# Reading the interface between a minibinder and RuvB

The target is a portion of bacterial RuvB, the ATP-dependent DNA helicase that drives Holliday junction branch migration.

Target sequence: MVGATTRAGLLTAPLRDRFGVVQRLELYNQDELATIISRSAEILSVNLDEKGADELSVRSRGTPRIANRLLKRVRDFAEIEGKGIIDLETARTALELFEVDAKGLDEIDRIMLTTIVEKFDGGPVGIDTLAAAIGEERNTIEEVYEPYLIQLGYLARTPRGRVITSGGYRHLGLEPAVLQEQVKLDLE

Starting design: DPLAKQLKKNAKEIRRLAEQVAAKEKEMAAGGGGMSEEDKEILRARMTTTLYKAVLYFREARKEKSKKKKRALIREIEKKMAELRKLLQ

Modelled complex:
Amino acid sequence: MVGATTRAGLLTAPLRDRFGVVQRLELYNQDELATIISRSAEILSVNLDEKGADELSVRSRGTPRIANRLLKRVRDFAEIEGKGIIDLETARTALELFEVDAKGLDEIDRIMLTTIVEKFDGGPVGIDTLAAAIGEERNTIEEVYEPYLIQLGYLARTPRGRVITSGGYRHLGLEPAVLQEQVKLDLE
Amino acid sequence: DPLAKQLKKNAKEIRRLAEQVAAKEKEMAAGGGGMSEEDKEILRARMTTTLYKAVLYFREARKEKSKKKKRALIREIEKKMAELRKLLQ
Repeated sequence: MVGATTRAGLLTAPLRDRFGVVQRLELYNQDELATIISRSAEILSVNLDEKGADELSVRSRGTPRIANRLLKRVRDFAEIEGKGIIDLETARTALELFEVDAKGLDEIDRIMLTTIVEKFDGGPVGIDTLAAAIGEERNTIEEVYEPYLIQLGYLARTPRGRVITSGGYRHLGLEPAVLQEQVKLDLE
Repeated sequence: DPLAKQLKKNAKEIRRLAEQVAAKEKEMAAGGGGMSEEDKEILRARMTTTLYKAVLYFREARKEKSKKKKRALIREIEKKMAELRKLLQ
């Protein structure tokens, strides 16, 4: 019945990645993501074993952009520690030390969200203004951090600039119900 | 102490406004009001940030020992509450 064709989902994943709308509607499974991470490691000349790739895939929430970010940070950790290979223990130790939160956000992601809230009233804010405020290069924000925050629904682009969303406020613990409770506790 | 009494009054008003923000967000999520999705996102951000800053100034005013600085912080709280009431209209 089925000929020599490979599984269509596995072959179409790179094409879906190029058509961003389809990628937003469909996440990669762990095996696909581990394959992507391993290929990225080869391109970056990173010595990554199968169990290390699996650990990164678990923490990447089906998202190649998160996986590549985590791979680069774990690589840097392994170089500092003098380790020649990223295995399971190396990957796990690095991710725990980075305090990557439950949604895969790191310190820069959180600084970006809090800066928009505190300095720009939640937005709108232009990319050049935001880059200057957080001390990051524009391209790093646009290519590394912003796409993930938009994918998670924490940030939105509008014609007038970037705006933090209800999801972003919820992630920061700034929902009206939470803020109401903070004032209640302070009264006592 | 008049300043402590004012802060207590402000805390009650902040809590009331927080309830109204939550209600407004629910109304906008249900498709009411005829606003574009972009305008809804901007309004949500402004309401939530304005509420957050009122809470922040309230907490700072509570800790402040200088009466001059405490009065200034109370004025900031009341400014944010007025802004928030306008956004809720």

The 89-residue binder sits on the target with two helices. Helix 1 lies along a helical stretch of the target from Pro176 to Leu187. Helix 2 runs from the target loop around Arg160, past Tyr169 and Val117, to Asp186. Every structure and every effect on binding described here comes from computation rather than experiment.

## Helix 1 and the start of helix 2

What does R15I do in the binder's first helix?

Prediction: affinity rises sharply, and this mutant becomes the running best. Like the arginine, Ile15 rests against target Gln180, Val183 and Lys184, but its backbone also hydrogen-bonds to Gln180. Binder Ala45 loses its packing against target Tyr169. A compact hydrophobic residue plausibly suits this patch better than a long cation beside a lysine.

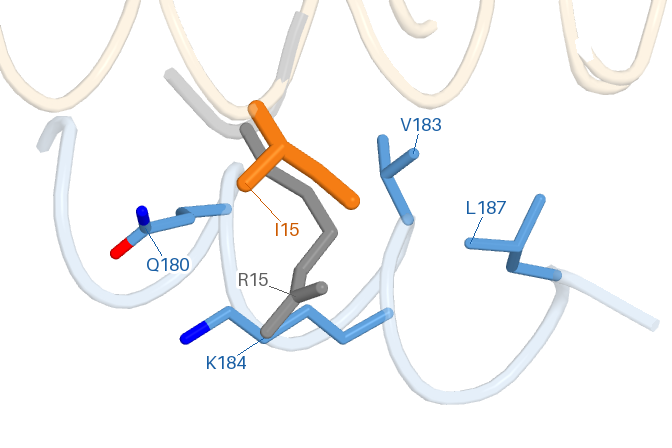
R15I beside target Gln180, Val183, Lys184 and Leu187, with the old side chain gray, the new one orange and target residues blue. The close-ups each come from a single predicted structure, whose polar contacts are dashed; the text counts only contacts that most of the models share.

How does E38F fare near the start of helix 2?

Prediction: the ranking hardly moves, so Glu38 stays. Both side chains lie against target Thr158 and Pro159, and the ring finds no new partner on this loop.

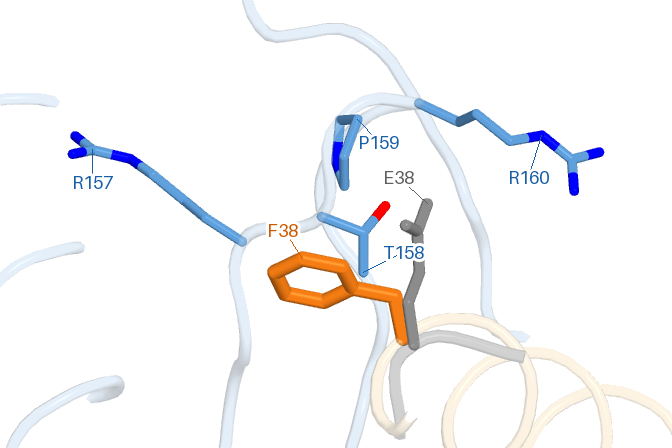
E38F with target Arg157, Thr158, Pro159 and Arg160.

What if I15Q puts an amide on helix 1?

Prediction: it ranks far worse, and Ile15 is kept. Glutamine touches the same three target residues, but the backbone hydrogen bond to Gln180 disappears, as does the contact between binder Phe58 and target Asp186. A flexible polar side chain seems a poorer fit here.

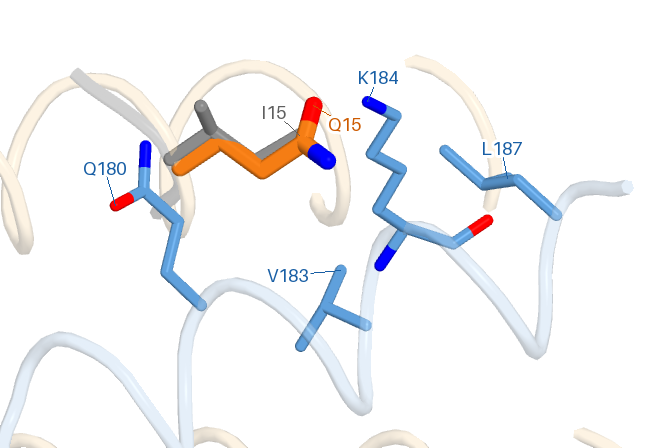
I15Q with target Gln180, Val183, Lys184 and Leu187.

## Helix 2 against the target's loops and strands

Does T49S, midway along helix 2, make a difference?

Prediction: affinity is essentially unchanged, and Thr49 remains. Threonine hydrogen-bonds to target Tyr169 and the Asp121 backbone. Serine bonds to the Val117 backbone instead and still touches Asp121, apparently an even trade.

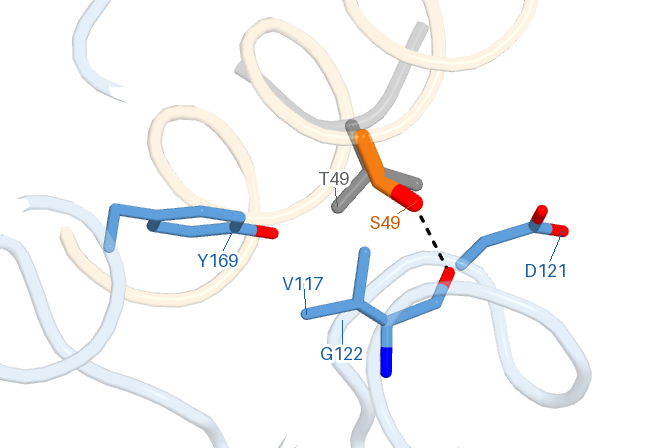
T49S with target Val117, Asp121, Gly122 and Tyr169.

What happens with I42Y, two turns earlier?

Prediction: the mutant comes out behind, so Ile42 stays. Tyrosine keeps the contact with target Pro124 and adds Val163, but binder Ala45 loses touch with target Gly122. The larger ring may disturb the neighbouring fit.

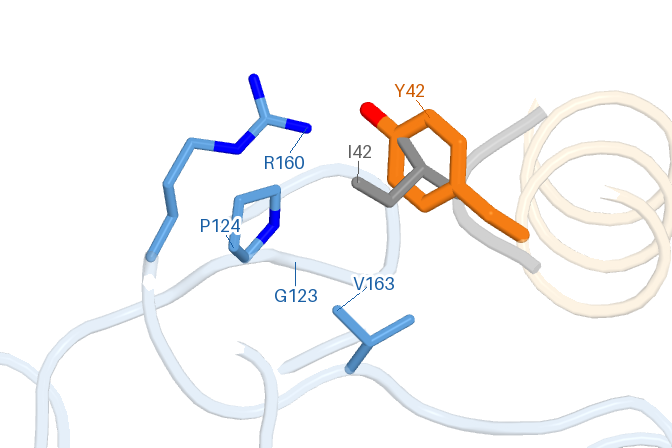
I42Y with target Gly123, Pro124, Arg160 and Val163.

How does the helix 2 pair E41I/T49N compare?

Prediction: it ranks far better, and both mutations are carried forward. Glu41 only grazes the target, whereas Ile41 settles onto Ala156 and Val163, two nonpolar strand residues. Asn49 keeps a hydrogen bond to target Tyr169 and bonds to the backbone of Val117 in place of Asp121.

Elsewhere, binder Ala45 loses target Gly122, and binder Lys53 loses its salt bridge to target Asp121. The new hydrophobic packing may outweigh these losses, but this mutant cannot divide the credit between its mutations.

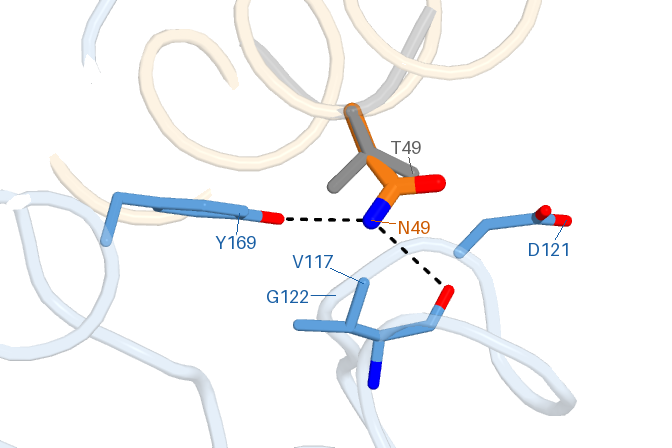
T49N with target Val117, Asp121, Gly122 and Tyr169.

## Facing the target's helices

What comes of A11W, a much larger side chain on helix 1?

Prediction: the effect is strongly negative, and Ala11 is retained. Alanine sits against target Leu187. With tryptophan the binder cannot be placed reliably, so crowding is a reasonable guess with no contacts to confirm it.

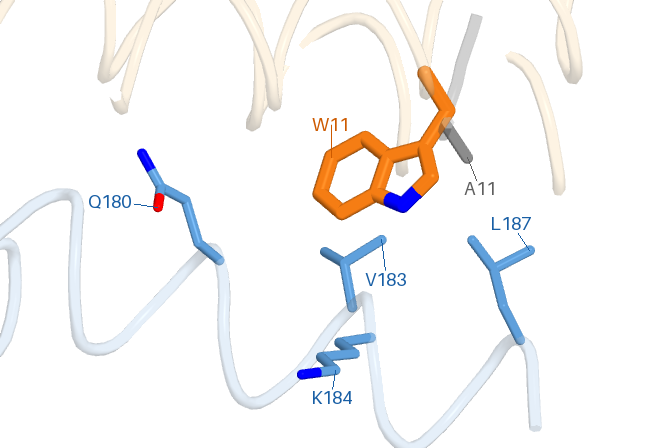
A11W with target Gln180, Val183, Lys184 and Leu187.

What does N49S do in the middle of helix 2?

Prediction: affinity falls, so Asn49 stays. Serine keeps the contacts with target Val117 and Asp121, but the bond to Tyr169 now comes from its backbone, and binder Ile41 loses target Ala156. Contacts gained by binder Ala45, Arg46 and Lys53 do not compensate. Since T49S gives up a Tyr169 bond at no evident cost, asparagine's advantage may lie in how it seats the helix.

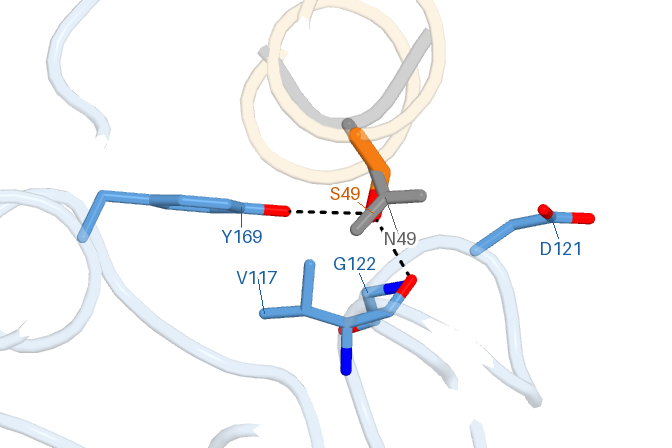
N49S with target Val117, Asp121, Gly122 and Tyr169.

How does I15L, a swap between isomers on helix 1, turn out?

Prediction: it comes out far behind the running best. Leucine meets the same target trio of Gln180, Val183 and Lys184 without the backbone hydrogen bond. Binder Val21 also loses target Pro176, though binder Ile42 gains target Arg160. Isoleucine stays, and its lead over arginine, glutamine and leucine suggests that its β-branched shape matters beyond hydrophobicity.

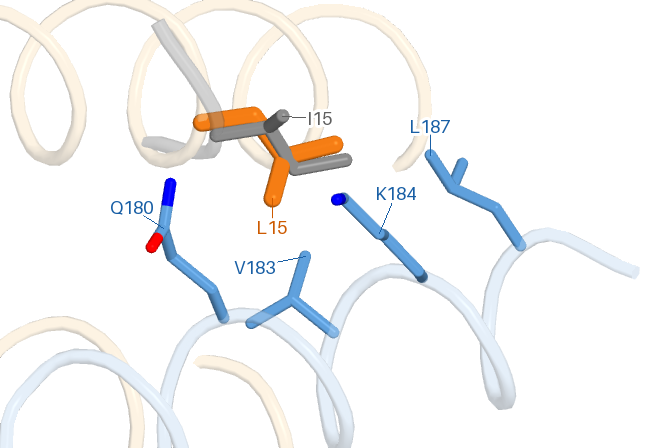
I15L with target Gln180, Val183, Lys184 and Leu187.

What about Y52H, which exchanges rings on helix 2?

Prediction: affinity falls steeply, and Tyr52 is kept. Tyrosine nestles among target Val117, Glu118, Leu174 and Leu179 and hydrogen-bonds to Glu118. Histidine retains only Leu174, probably because it is too small and polar to fill this largely hydrophobic site.

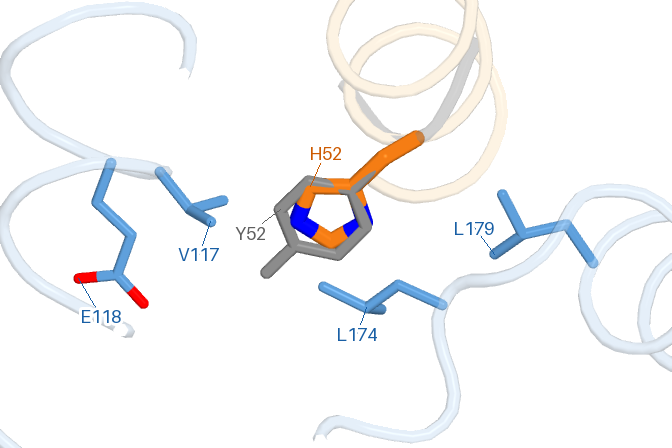
Y52H with target Val117, Glu118, Leu174 and Leu179.

## Along the binding face of helix 2

Where does A45Q/R59Y rank, with mutations four turns apart?

Prediction: it ranks far worse, and neither is kept. Gln45 reaches target Asp121, Gly122 and Val163 but lacks alanine's backbone hydrogen bond to Tyr169. Tyr59 replaces a salt bridge to target Asp186 with packing and hydrogen bonds to Gln182 and Asp186. Meanwhile, binder Ile41 and Ile42 lose target Val163 and Pro124, respectively. Glutamine may be displacing its neighbours, although either mutation could be responsible.

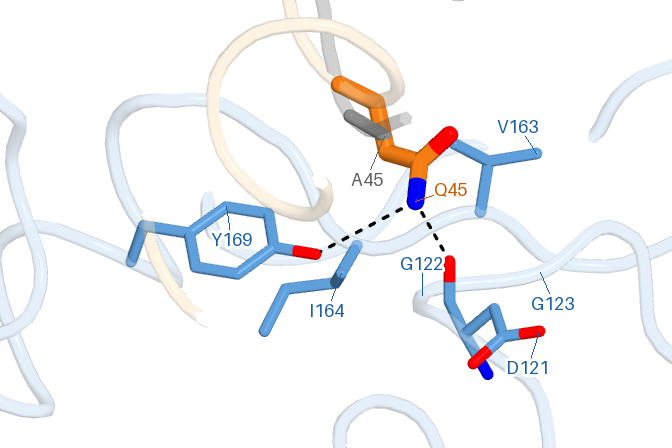
A45Q with target Asp121, Gly122, Gly123, Val163, Ile164 and Tyr169.

What follows when T48I removes a hydroxyl from this face?

Prediction: the effect is neutral, leaving Thr48 in place. Both β-branched residues touch target Tyr169 and Pro176. A hydrogen bond appears between binder Glu25 and target Ser166 without shifting the ranking.

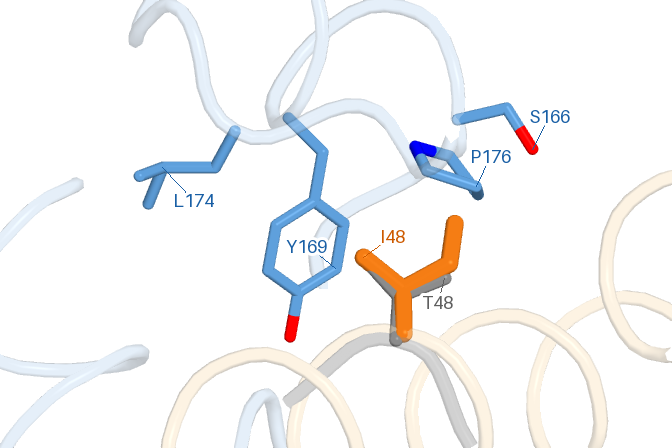
T48I with target Ser166, Tyr169, Leu174 and Pro176.

## The rim and the neighbouring strand patch

Does K12V on helix 1 change anything?

Prediction: it ranks about level with the running best and is not adopted. Lys12 only brushes target Leu187 and valine makes no lasting contact, so little seems to be at stake.

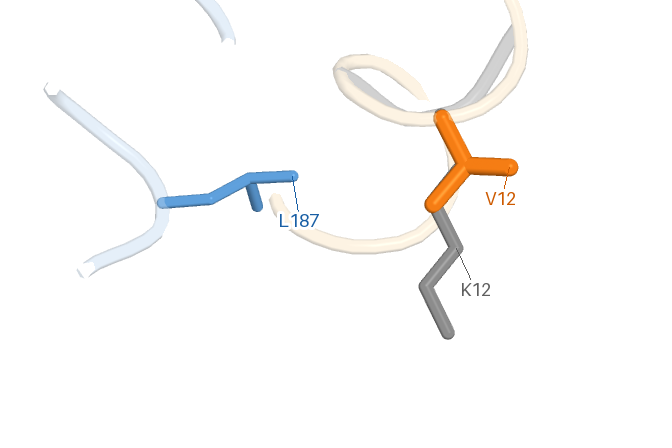
K12V with target Leu187.

How does R44N on helix 2 fare?

Prediction: it comes out ahead and becomes the running best. Arg44 skims target Ser166, and Asn44 is similarly peripheral to Thr165 and Ser166. Binder Glu25 gains a hydrogen bond to target Ser166, but that also happens in the neutral T48I mutant, so the contacts do not fully explain the gain.

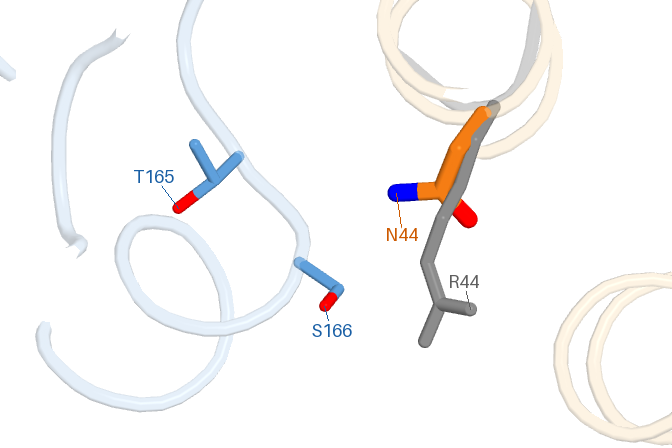
R44N with target Thr165 and Ser166.

What does I41Q/I42N do by placing two amides side by side on helix 2?

Prediction: the effect is large and negative, so both isoleucines stay. Gln41 touches target Thr165 instead of Ala156 and Val163, while Asn42 loses Pro124 and hardly reaches the target. Binder Glu25, Glu38 and Ala45 each lose a contact too. The pair probably supplies hydrophobic packing that amides cannot, though the separate costs are unknown.

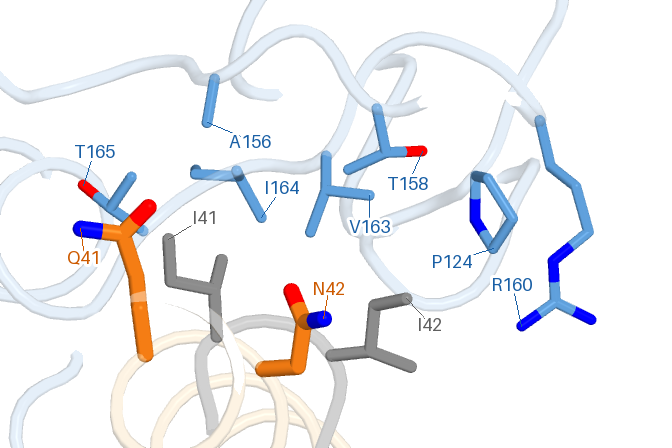
I41Q/I42N with target Pro124, Ala156, Thr158, Arg160, Val163, Ile164 and Thr165.

What if L56G removes a side chain further along helix 2?

Prediction: affinity holds about steady, and Leu56 remains. Leucine makes only a glancing contact with target Glu118 and glycine has no stable one, consistent with a position on the rim.

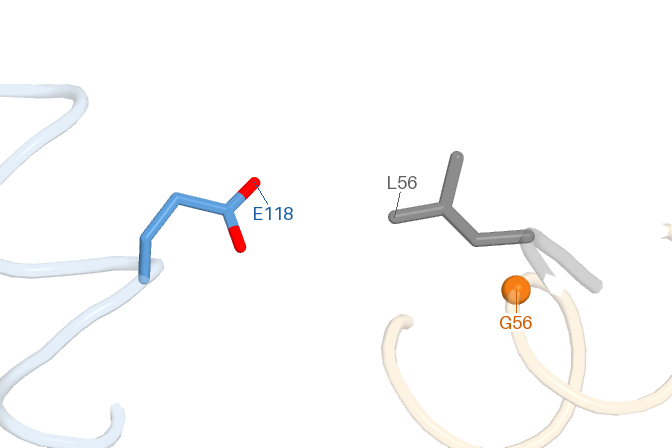
L56G with target Glu118.

How does the charge reversal E38R play out early in helix 2?

Prediction: it ranks worse, and Glu38 is retained. Arginine still lies against target Thr158 and Pro159, but loses the salt bridge to Arg160 that glutamate makes in the running best. Binder Arg46 also ends up near target Arg160. Because uncharged phenylalanine is tolerated in an earlier background, repulsion may matter more than the missing bridge.

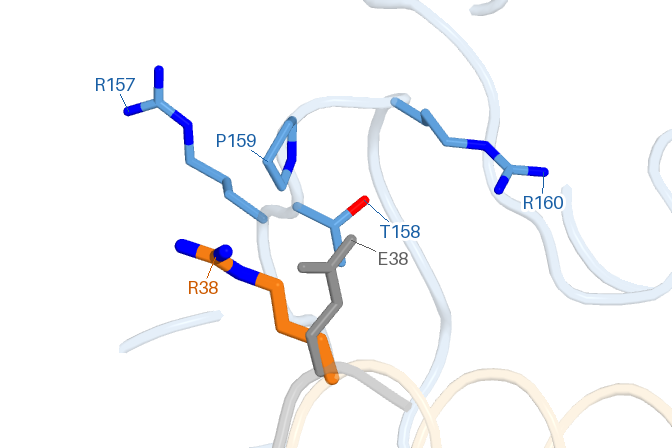
E38R with target Arg157, Thr158, Pro159 and Arg160.

## What this RuvB surface wants

The best design overall is R15I/E41I/R44N/T49N. It ranks far better than the start, and its interface is predicted with confidence.

Final sequence: DPLAKQLKKNAKEIIRLAEQVAAKEKEMAAGGGGMSEEDKIILNARMTNTLYKAVLYFREARKEKSKKKKRALIREIEKKMAELRKLLQ

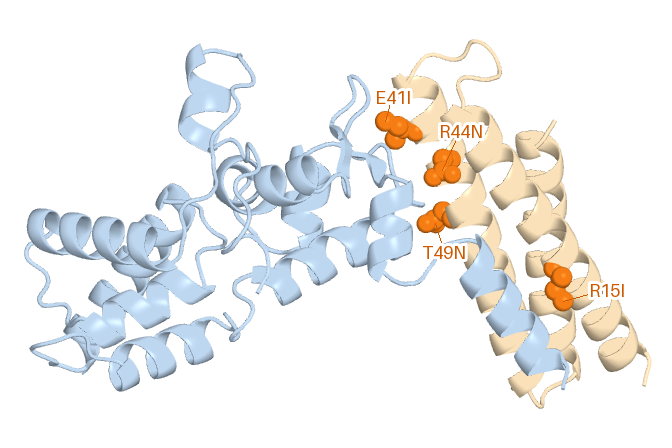
The whole final complex, with the target pale blue, the binder pale orange and the side chains that differ from the start as orange spheres.

The predictions favor three areas of hydrophobic packing. Binder position 15 prefers isoleucine, even over leucine, against target Gln180, Val183 and Lys184. Binder Tyr52 offers a large ring to target Val117, Leu174 and Leu179 and a hydroxyl to Glu118. Binder Ile41 and Ile42 together cover target Ala156, Val163 and Pro124.

Among polar residues, the predictions favor asparagine at binder position 49, bridging target Val117 and Tyr169, and asparagine over arginine at 44 for less clear reasons. Binder positions 12, 48 and 56 each tolerate the one substitution tried.

They disfavor bulky rings at binder positions 11 and 42, histidine at 52, paired amides at 41 and 42, and a positive charge at 38 near target Arg160. They also favor keeping the small Ala45 and salt-bridging Arg59 on the binder, although those two are only tested together.